Mutations at the interface between an antibody Fv and a Bartonella TusA family protein

The target is a sulfurtransferase TusA family protein from Bartonella, or possibly one domain of it.

Target sequence (residues cited without a prefix): MRRLLRRQANHKQRNRSGNYLVVEKSFIYDLCGLKCPLVLLKARKKRHLLPNNITLVILSDDPLAPLDIANYCQHNNYDFKKRLENHIHHLFIIPRQNT

Starting Fv (heavy chain H: and light chain L:, each numbered sequentially): VH: EVQLVESGGGLVKPGGSLKLSCTASGFTFSSSSMSWVRQTPEKRLEWVAFITASGSLTYYPDTVKGRFTISRDNAENTLYLQMSSLKSEDTAIYYCARNRMQLFQYWGLGTTLTVSS VL: DIQMTQSPSSLSASLGGRVTITCKASQDISGEVAWYQHKPGKGPRLLIHYASTLQPGIPSRFSGSGSGRDYSFSISNLEPEDVATYYCLQNSLGYSFGAGTKLELK

A model of the two together, with the target as the first chain:
């Protein structure tokens, strides 16, 4: 886990005011080729395995995945971000860091 | 038919640099995540780099982080691995692989890097 | 890091026979295991993913099973084309390959 988490760290995110967030750690989970609800089920299981300081990035080519993952984030109090790049959805399940 | 053809391997001294290439055909390269995976002389397989389809995210194990850079040119259907500060333990056959479902689904034939004084 | 301990390192079996190769993960990987075949001069070939799901075009005499930390791969009705080195891969947290099993025919 620790080596994987370091391997997937080192991207930066910028809030709307131009302030830099602390470098986020992330884990990428490539679920391309799978259809919902299996995409959601696997994403949820992986989220529970990962620490709360790790962003889970789901890659999916299923058009239903953004809706399913957005609903999952809403019901579980995760922040959600999405990007469509080269026909692949990048769905960010971001733990809230308010402690 | 999916084809991945690696090139650019050779003999390099420790501390040297080398850039590997992989040309892809038979699938939509620009919509596929890609990896480099190597086989050591002891026949062990090791993942060494990952890149998303657009190139927006890249990942490396600690053993190569800071020394290896994966990149891609989607217009030329080509994947690259820039290697620097090479060590004897980097000696291996390097495979280009197409990722799908968090797996290395298709592999090339490999290109050999030898790091020796 | 998740270590995959693959056994045996080599084995020899008769045509038409059955062999079983095992991999044990250092922690629970929830079935996120794949099995590869590797022949000299070629890239590895994916046979099985998610512990037991056969890739399209792979003969049904190949099979996989297991859960938690313990996974098995079997070939029944061995054919000459099955001479190869076989690797397990965990893809639950990063990528870790087993050390490989070299299969030979008697």
């Amino acid at each position: 886990m620790r080596r994987l988490l370091r391997r997937q760290a080192n991207h930066k995110q910028r809030n709307r005011s131009g302030n830099y967030l602390v470098v986020e750690k992330s884990f990428i989970y490539d679920l391309c080729g799978l259809k919902c609800p299996l995409v959601l089920l696997k994403a949820r299981k992986k989220r529970h395995l990962l620490p709360n300081n790790i962003t889970l990035v789901i890659l999916s080519d299923d058009p239903l995945a953004p809706l399913d993952i957005a609903n999952y984030c809403q019901h579980n109090n995760y922040d959600f971000k999405k990007r469509l790049e080269n026909h692949i959805h990048h769905l960010f399940i971001i733990p809230r860091q308010n402690t | 038919e999916v084809q991945l053809v690696e090139s650019g391997g050779g003999l390099v001294k420790p501390g040297g640099s080398l850039k590997l290439s992989c040309t892809a055909s038979g699938f939509t390269f620009s919509s596929s995540s890609m990896s480099w995976v190597r086989q050591t002389p002891e026949k062990r397989l090791e993942w060494v780099a990952f890149i998303t389809a657009s190139g927006s995210l890249t990942y490396y194990p600690d053993t190569v982080k800071g020394r290896f850079t994966i990149s891609r040119d989607n217009a030329e259907n080509t994947l690259y691995l820039q290697m620097s500060s090479l060590k004897s333990e980097d000696t291996a056959i390097y495979y280009c692989a197409r990722n799908r479902m968090q797996l290395f689904q298709y592999w090339g034939l490999g290109t050999t890097l030898t790091v020796s004084s | 890091d998740i270590q995959m301990t693959q056994s045996p390192s080599s084995l020899s079996a008769s045509l038409g026979g059955r062999v079983t190769i095992t991999c044990k993960a250092s922690q629970d990987i929830s079935g996120e295991v794949a099995w590869y075949q590797h022949k000299p001069g070629k890239g590895p070939r994916l046979l099985i993913h998610y512990a037991s799901t056969l890739q399209p075009g792979i003969p049904s005499r190949f099979s996989g099973s297991g859960s938690g930390r313990d996974y098995s791969f079997s070939i029944s009705n061995l054919e000459p084309e099955d001479v190869a080195t076989y690797y397990c891969l965990q893809n639950s947290l990063g990528y870790s390959f087993g050390a490989g099993t070299k299969l030979e025919l008697k």

Nothing here has been measured, and all structures and effects on binding are computed predictions.

The first candidate carries L:Ser30→Asp/L:Leu93→Tyr and is predicted to bind about as well as the starting Fv. In CDR-L1, the serine only grazes Lys45 on a target helix, whereas the aspartate packs against it and forms a salt bridge. In CDR-L3, the leucine lies against Leu4, Phe27 and Leu49, and the tyrosine keeps both leucines but loses Phe27. A better charge pairing may therefore be offset by a poorer hydrophobic fit. The starting Fv remains the template, the design on which the next mutations are made.

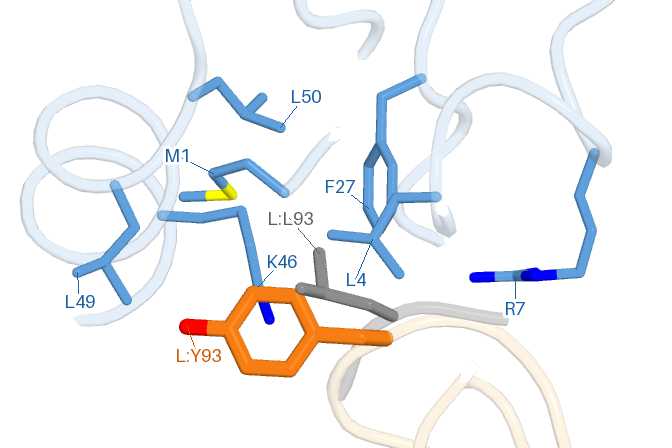
L:Leu93→Tyr near Leu4, Phe27 and Leu49, with the old side chain in gray, the new one in orange and target residues in blue. Only one of the repeated predictions is pictured each time, with dashes for its possible hydrogen bonds; the text counts only contacts that most of the models share.

For H:Thr58→Ile/L:Ser30→Asp, the predicted change in binding is an increase. L:Asp30 again pairs with Lys45, this time with L:Leu93 in place. In CDR-H2, H:Thr58 has no persistent contact, and the isoleucine only brushes Ala9. The salt bridge is the more evident explanation, although neither mutation is tested alone. Both enter the template.

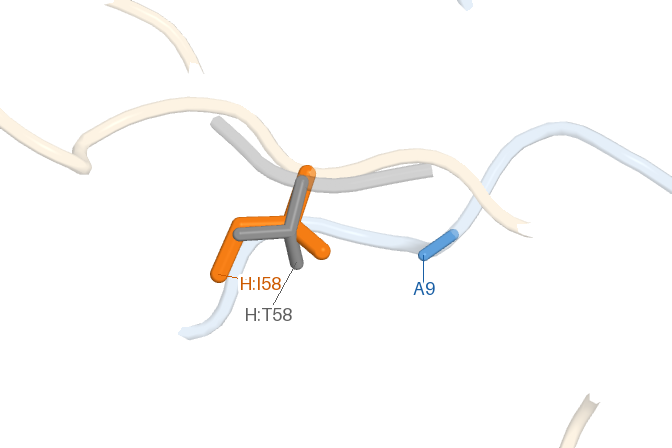
H:Thr58→Ile beside Ala9.

If H:Thr52→Trp/L:Asp30→Tyr is introduced, the target is expected to find the Fv a far looser partner. No reliable binding arrangement emerges, so only the former contacts can be read. H:Thr52 in CDR-H2 sits just within reach of Ile28, Leu59 and His90 on the target's strands, where an indole ring may not fit. Tyrosine at L:30 also removes the charge that pairs with Lys45. The template is kept.

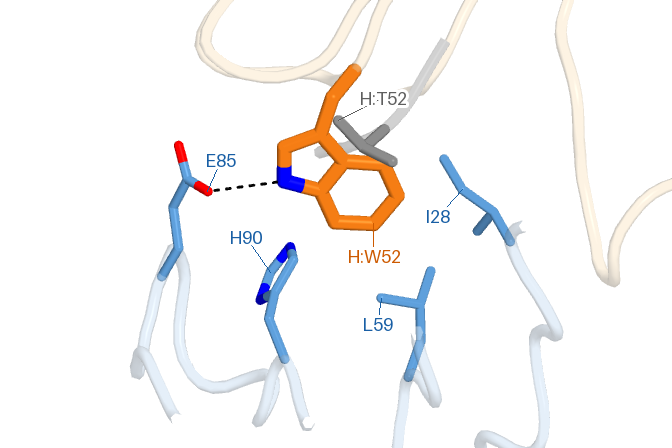
H:Thr52→Trp with Ile28, Leu59, Glu85 and His90.

The H:Ile58→Val/H:Asn99→Val candidate gives a predicted loss relative to the template. H:Val58 trades a marginal contact with Ala9 for one with Leu5, and H:Val99 in CDR-H3 remains, like the asparagine, at the fringe of the target's Asp30. The Fv shifts, gaining a hydrogen bond from H:Ser33 to Asp30 while L:Asp30 stops packing on Lys45. These small changes do not clearly explain the loss, and the pair is dropped.

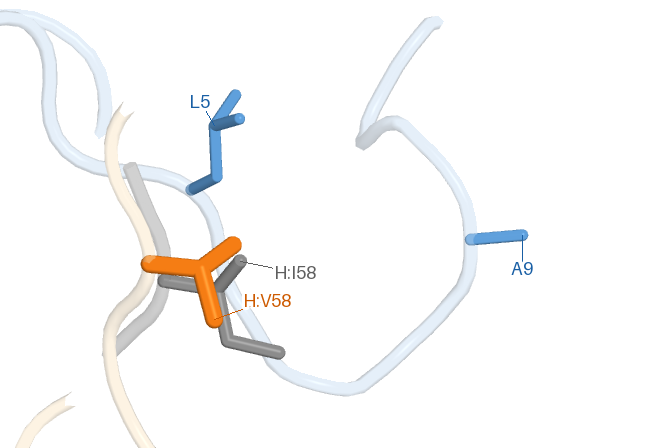
H:Ile58→Val near Leu5 and Ala9.

Following H:Arg100→Gln/L:Asp30→Trp, the modelled complex shows severely impaired binding. H:Arg100 in CDR-H3 forms a salt bridge with Asp61, while the neutral glutamine merely skims Cys32 and Gly33. L:Trp30 packs on Lys45 and Leu49 but offers no counter-charge, and the Fv moves. The added nonpolar contact apparently cannot replace two ion pairs, and neither mutation is kept.

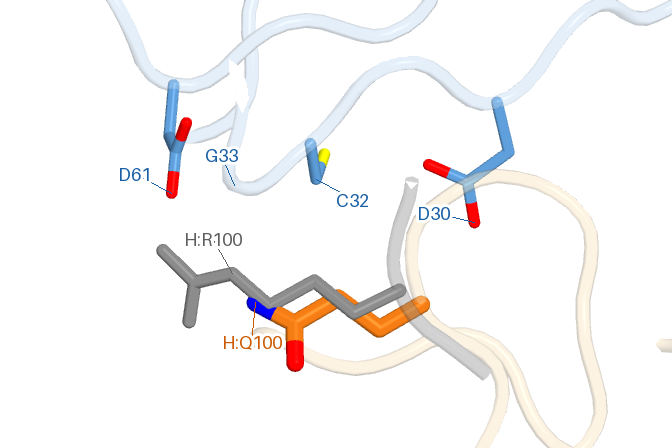
H:Arg100→Gln with the target's Asp30, Cys32, Gly33 and Asp61.

For H:Gly55→Arg/L:Ser92→Thr, the computed effect on binding is a large decrease, with no dependable placement of the Fv. L:Ser92 in CDR-L3 hydrogen-bonds to Lys46 through both backbone and side chain. Threonine retains a hydroxyl, but its methyl group might disturb that geometry. H:Gly55 has no stable target contact, yet replacing a loop glycine can strain the backbone, here in CDR-H2. Either could be responsible, and the template stands.

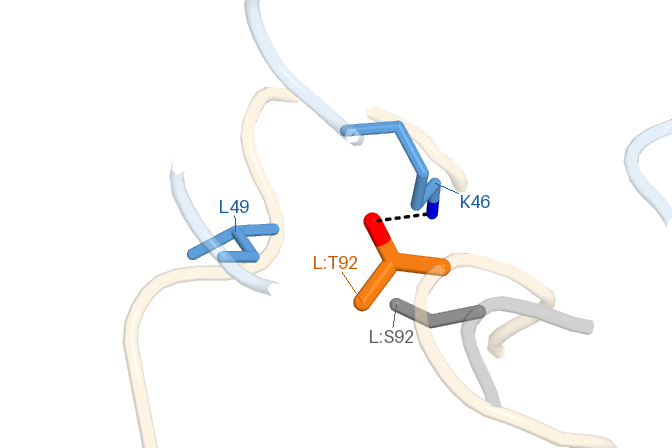
L:Ser92→Thr beside Lys46 and Leu49.

With H:Tyr59→Phe/H:Arg100→Trp, the Fv is predicted to be a much weaker partner. H:Phe59 in CDR-H2 packs on Ser26 and Ile28 but lacks the hydroxyl that bonds to the Ser26 backbone. H:Trp100 gives up the Asp61 salt bridge for a glancing contact with Cys32. As the Fv shifts, H:Ser31 loses its bond to Asn86 and L:Tyr50 leaves Lys42. This second loss involving H:100 suggests that its positive charge matters, and the candidate is set aside.

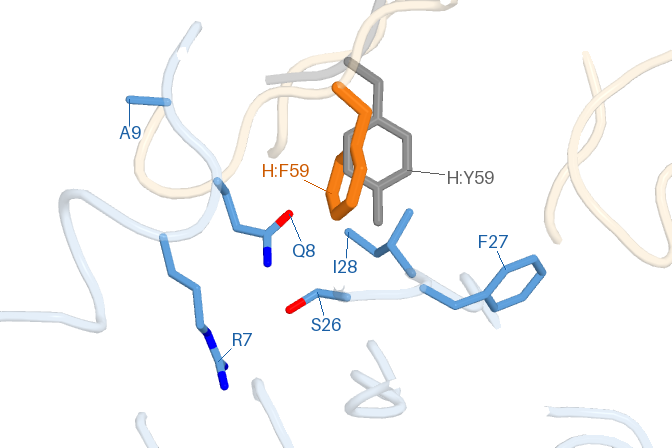
H:Tyr59→Phe near Ser26, Phe27 and Ile28.

Modelled binding of L:Tyr50→Ile/L:Tyr95→Thr falls far below that of the template. The ring of L:Tyr50 in CDR-L2 rests on Leu34 and Lys42, and the shorter isoleucine holds neither. L:95 in CDR-L3 has no lasting target contact as either residue, although a smaller side chain there could loosen the loop's support. The Fv is displaced, and H:Tyr59 comes away from Ile28. Both tyrosines are retained.

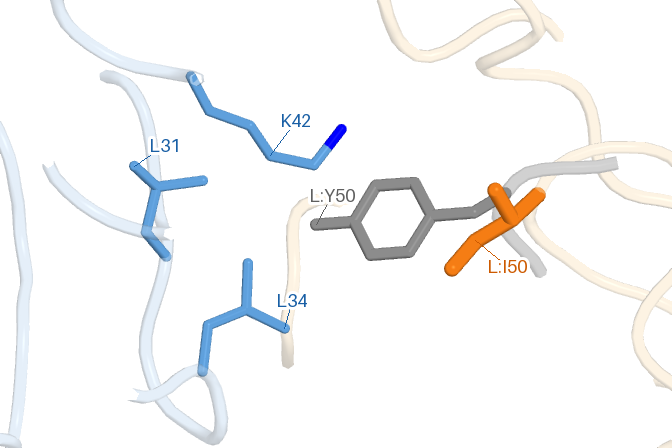
L:Tyr50→Ile with Leu31, Leu34 and Lys42.

After H:Ala53→Ser/L:Ser92→Leu, the complex is predicted to bind much more weakly. H:Ser53 in CDR-H2 adds only faint contacts with Glu85 and Ile88 to the alanine's light touch on Asn86. L:Leu92 keeps the backbone bond to Lys46 and packs on Leu49, but has no hydroxyl for the second bond. In the shifted complex, L:Glu32 loses both Tyr29 and Lys46, and H:Tyr59 loses Ile28. A larger residue at L:92 seems to upset the polar network around Lys46, and the template does not change.

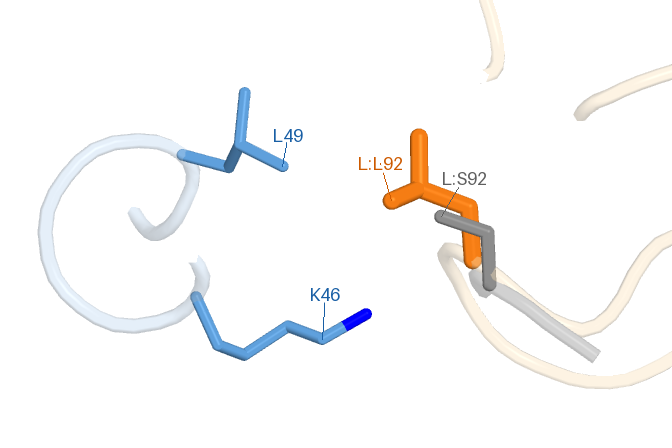
L:Ser92→Leu beside Lys46 and Leu49.

For H:Ser31→Tyr/H:Thr52→Val, predicted binding increases. In CDR-H1, the serine bonds to the Asn86 backbone, while the tyrosine packs along Asn86 and His87 and hydrogen-bonds to the histidine. Valine is about the size of threonine, with a methyl in place of the hydroxyl, and turns a marginal contact with Leu59 into real packing. That plausibly suits this nonpolar strand surface, even though H:Leu57 loses Ile28. Both mutations are carried forward.

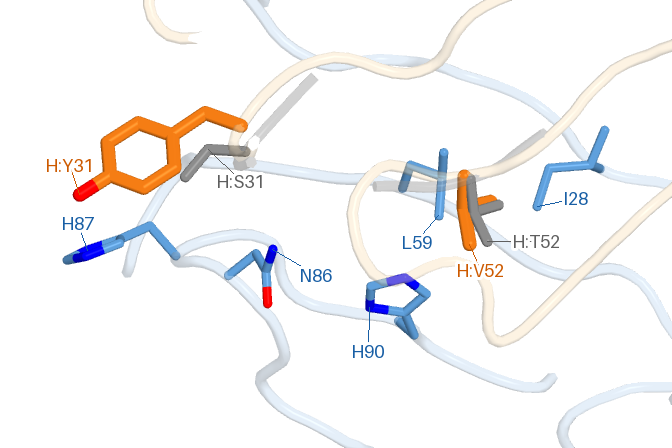
H:Ser31→Tyr and H:Thr52→Val with Ile28, Leu59, Asn86, His87 and His90.

If H:Leu57→Gln/L:Ser92→Asp is built into this template, a far looser partner is expected. H:Leu57 in CDR-H2 packs on Phe92, whereas the polar glutamine makes only weak contacts nearby. L:Asp92 forms a salt bridge with Lys46, but L:Glu32 loses its own, so the new charge may simply displace the old. The Fv shifts and picks up contacts with Tyr20 and Leu21, while H:Tyr59 and H:Met101 lose hydrogen bonds. The pair is discarded.

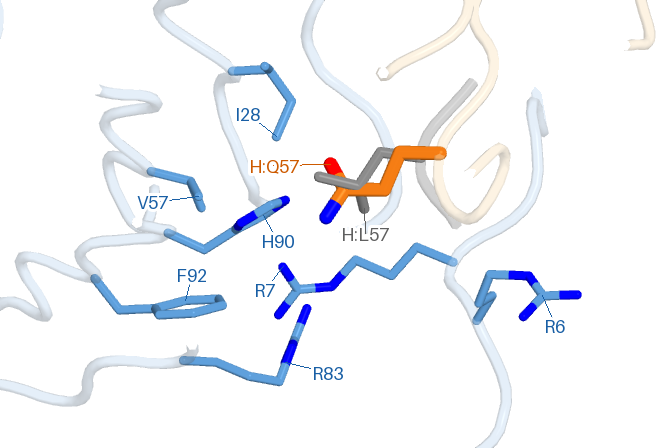
H:Leu57→Gln near Ile28, Arg83, His90 and Phe92.

The H:Ser30→Glu/H:Ser54→Asn candidate shows a large computed loss against the template. In CDR-H1, the backbone bond from H:30 to Asn86 fades to a slight contact. H:Asn54 in CDR-H2 still bonds to and packs on Glu85, but the Fv moves and H:Ser56 loses its bond to that residue. The glutamate may be unwelcome near acidic Glu85, or the asparagine may crowd the adjacent serine. Both original serines stay.

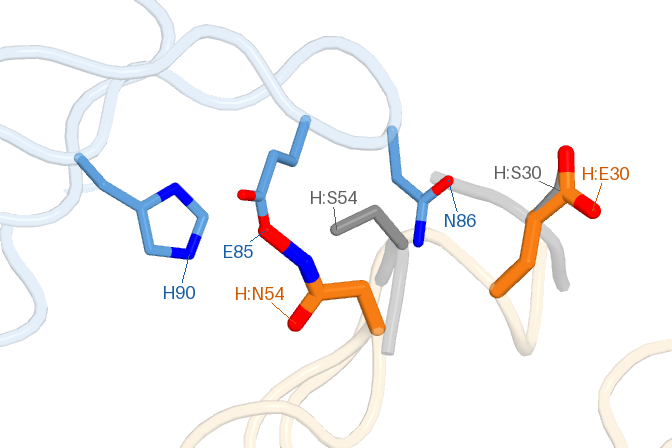
H:Ser54→Asn and H:Ser30→Glu with Glu85, Asn86 and His90.

Following L:Tyr50→Phe/L:Tyr95→Trp, the complex shows improved predicted binding. In the current template L:Tyr50 packs only on Lys42, and phenylalanine, keeping the ring without the hydroxyl, reaches Leu34 as well. L:Trp95 just grazes Arg7, so any benefit may come from supporting CDR-L3. H:Met101 exchanges a backbone bond to the target's Asp30 for one to Cys32, and L:Asp30 packs less on Lys45. This candidate becomes the template.

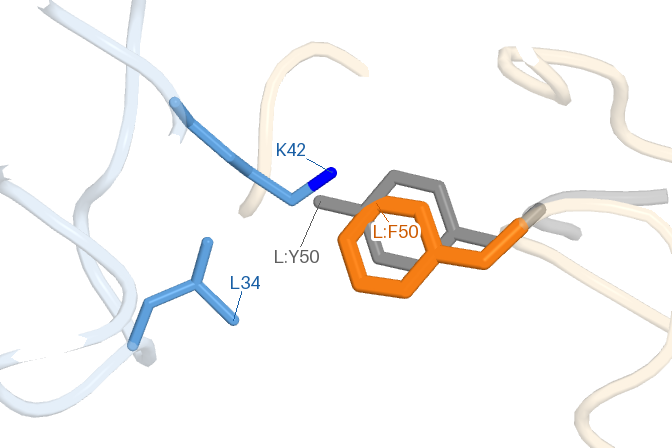
L:Tyr50→Phe beside Leu34 and Lys42.

For H:Tyr31→His/L:Leu93→Ala, the modelled effect is a decrease in binding. Histidine preserves both the hydrogen bond and the packing with His87. Alanine, however, withdraws from Leu4 and Leu49 and scarcely reaches Phe27. The vacated hydrophobic patch is the likelier cause, and renewed packing of L:Asp30 on Lys45 does not appear to compensate. Neither mutation is adopted.

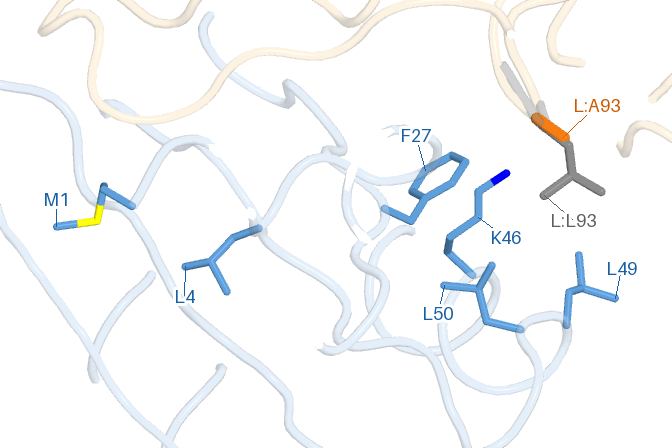
L:Leu93→Ala with Leu4, Phe27 and Leu49.

With H:Val52→Pro/H:Gln102→Lys, the Fv is expected to be a much poorer partner, and its position on the target is left uncertain. H:Gln102 in CDR-H3 hydrogen-bonds to the backbone of Ile28 and Asp30, packs on Tyr29, and adds a backbone-to-backbone bond with Asp30. Its amide can both donate and accept hydrogen bonds, whereas the lysine side chain only donates. Proline may separately distort CDR-H2 where the valine meets Leu59. The template is retained.

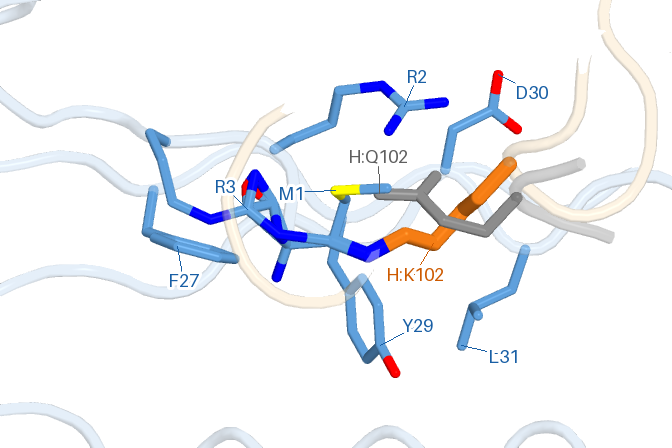
H:Gln102→Lys near the target's Phe27, Tyr29 and Asp30.

Predicted binding of H:Ser54→Thr/H:Met101→His lies well below the template's, a large loss. Locally, little changes: H:Thr54 still engages Glu85, and H:His101 in CDR-H3 still bonds to the Cys32 backbone and packs on Gly33 and Leu34. Elsewhere, H:Val52 loses Leu59, H:Ser56 loses Glu85 and H:Arg100 loses Asp61, although H:Leu57 regains Ile28. The branched threonine or the less flexible histidine may keep its own contacts at its neighbors' expense. The candidate is not taken further.

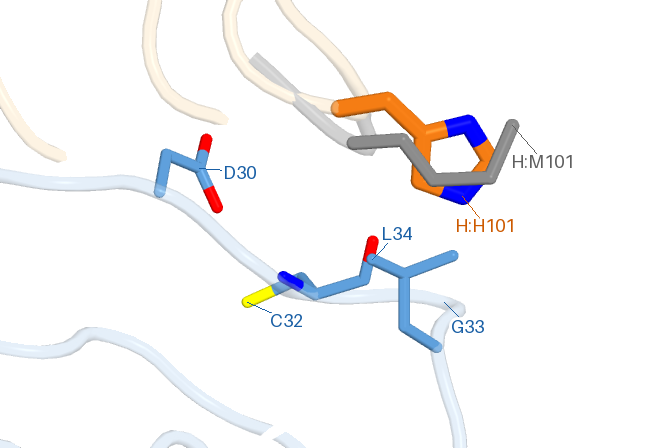
H:Met101→His with Cys32, Gly33 and Leu34.

After H:Tyr31→Ser/L:Phe50→Tyr, which restores two starting residues, predicted binding is essentially unchanged. H:Ser31 leaves His87 and returns to the Asn86 backbone, while L:Tyr50 loses Leu34 and only brushes Lys42. H:Ser56 gains a bond to Arg83, and L:Asp30 packs on Lys45 again. This parity suggests that the earlier gains owe more to H:Val52 and L:Trp95 than to their companion mutations, although compensation is possible. The template stays as it is.

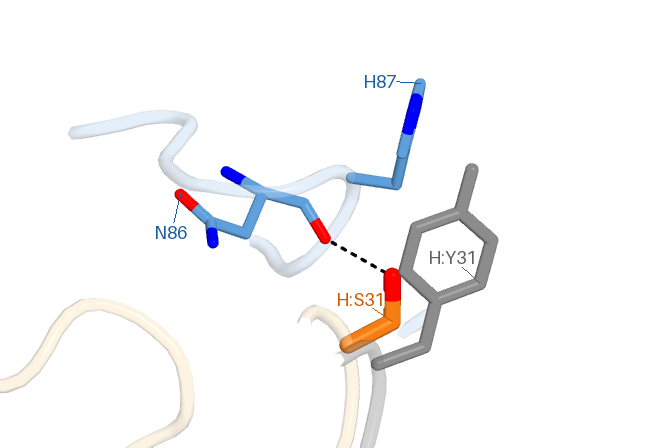
H:Tyr31→Ser beside Asn86 and His87.

For H:Gln102→Ile/L:Phe50→Tyr, computed binding decreases sharply, and no trustworthy arrangement of the complex is obtained. L:Tyr50 is tolerated in the preceding candidate, which points to H:Ile102 as the main cause. Its hydrocarbon side chain cannot reproduce the glutamine's hydrogen bonds to the target backbone. As with lysine, losing the amide seems to remove a central anchor, and the pair is dropped.

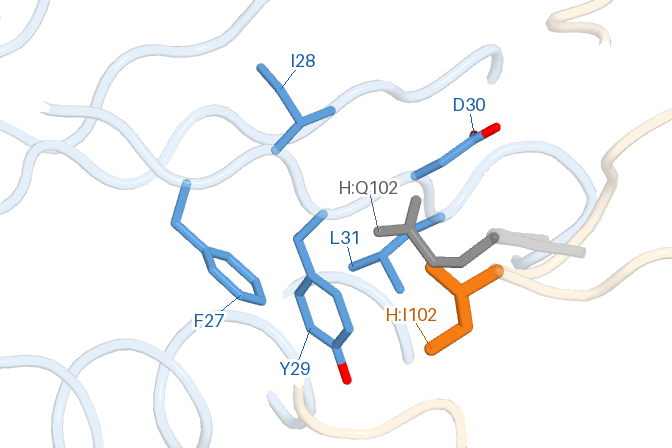
H:Gln102→Ile near the target's Ile28, Tyr29 and Asp30.

The best design overall is the last template, which carries H:Ser31→Tyr/H:Thr52→Val/H:Thr58→Ile/L:Ser30→Asp/L:Tyr50→Phe/L:Tyr95→Trp. It is predicted to bind far better than the starting Fv, and its interface is modelled with confidence.

Final Fv: VH: EVQLVESGGGLVKPGGSLKLSCTASGFTFSYSSMSWVRQTPEKRLEWVAFIVASGSLIYYPDTVKGRFTISRDNAENTLYLQMSSLKSEDTAIYYCARNRMQLFQYWGLGTTLTVSS VL: DIQMTQSPSSLSASLGGRVTITCKASQDIDGEVAWYQHKPGKGPRLLIHFASTLQPGIPSRFSGSGSGRDYSFSISNLEPEDVATYYCLQNSLGWSFGAGTKLELK

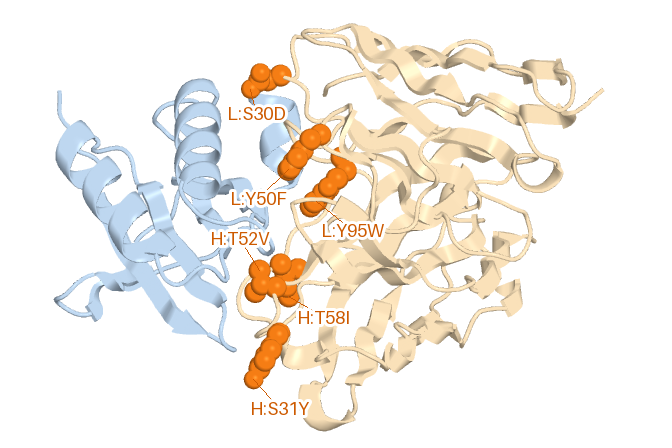
The final complex, with the target in pale blue, the Fv in pale orange and side chains that differ from the start as orange spheres.

Because the mutations come in pairs, the preferences of single positions remain inferences. The predictions favor a CDR-H3 that grips the target backbone from Ile28 to Cys32, with an amide at H:Gln102, a flexible nonpolar chain at H:Met101 and a positive charge at H:Arg100 facing Asp61. The helical lysines Lys45 and Lys46 are best met by the acidic L:Asp30 and L:Glu32, supported by the small hydroxyl of L:Ser92. Glu85 likewise suits small hydroxyls at H:Ser54 and H:Ser56, and H:Tyr59 supplies a ring for Ile28 and a hydroxyl for Ser26.

On the nonpolar surfaces, the predictions favor a compact valine at H:52 against Leu59, leucine at L:93 against Leu4, Phe27 and Leu49, and an aromatic ring at L:50 near Leu34 and Lys42. A large aromatic at L:95 also appears useful despite little direct contact, while H:31 is comparatively tolerant. They argue against exchanging salt bridges for bulk, enlarging the serines at L:92 and H:54, putting tryptophan or proline at H:52, shrinking L:Leu93, or replacing the amide of H:Gln102.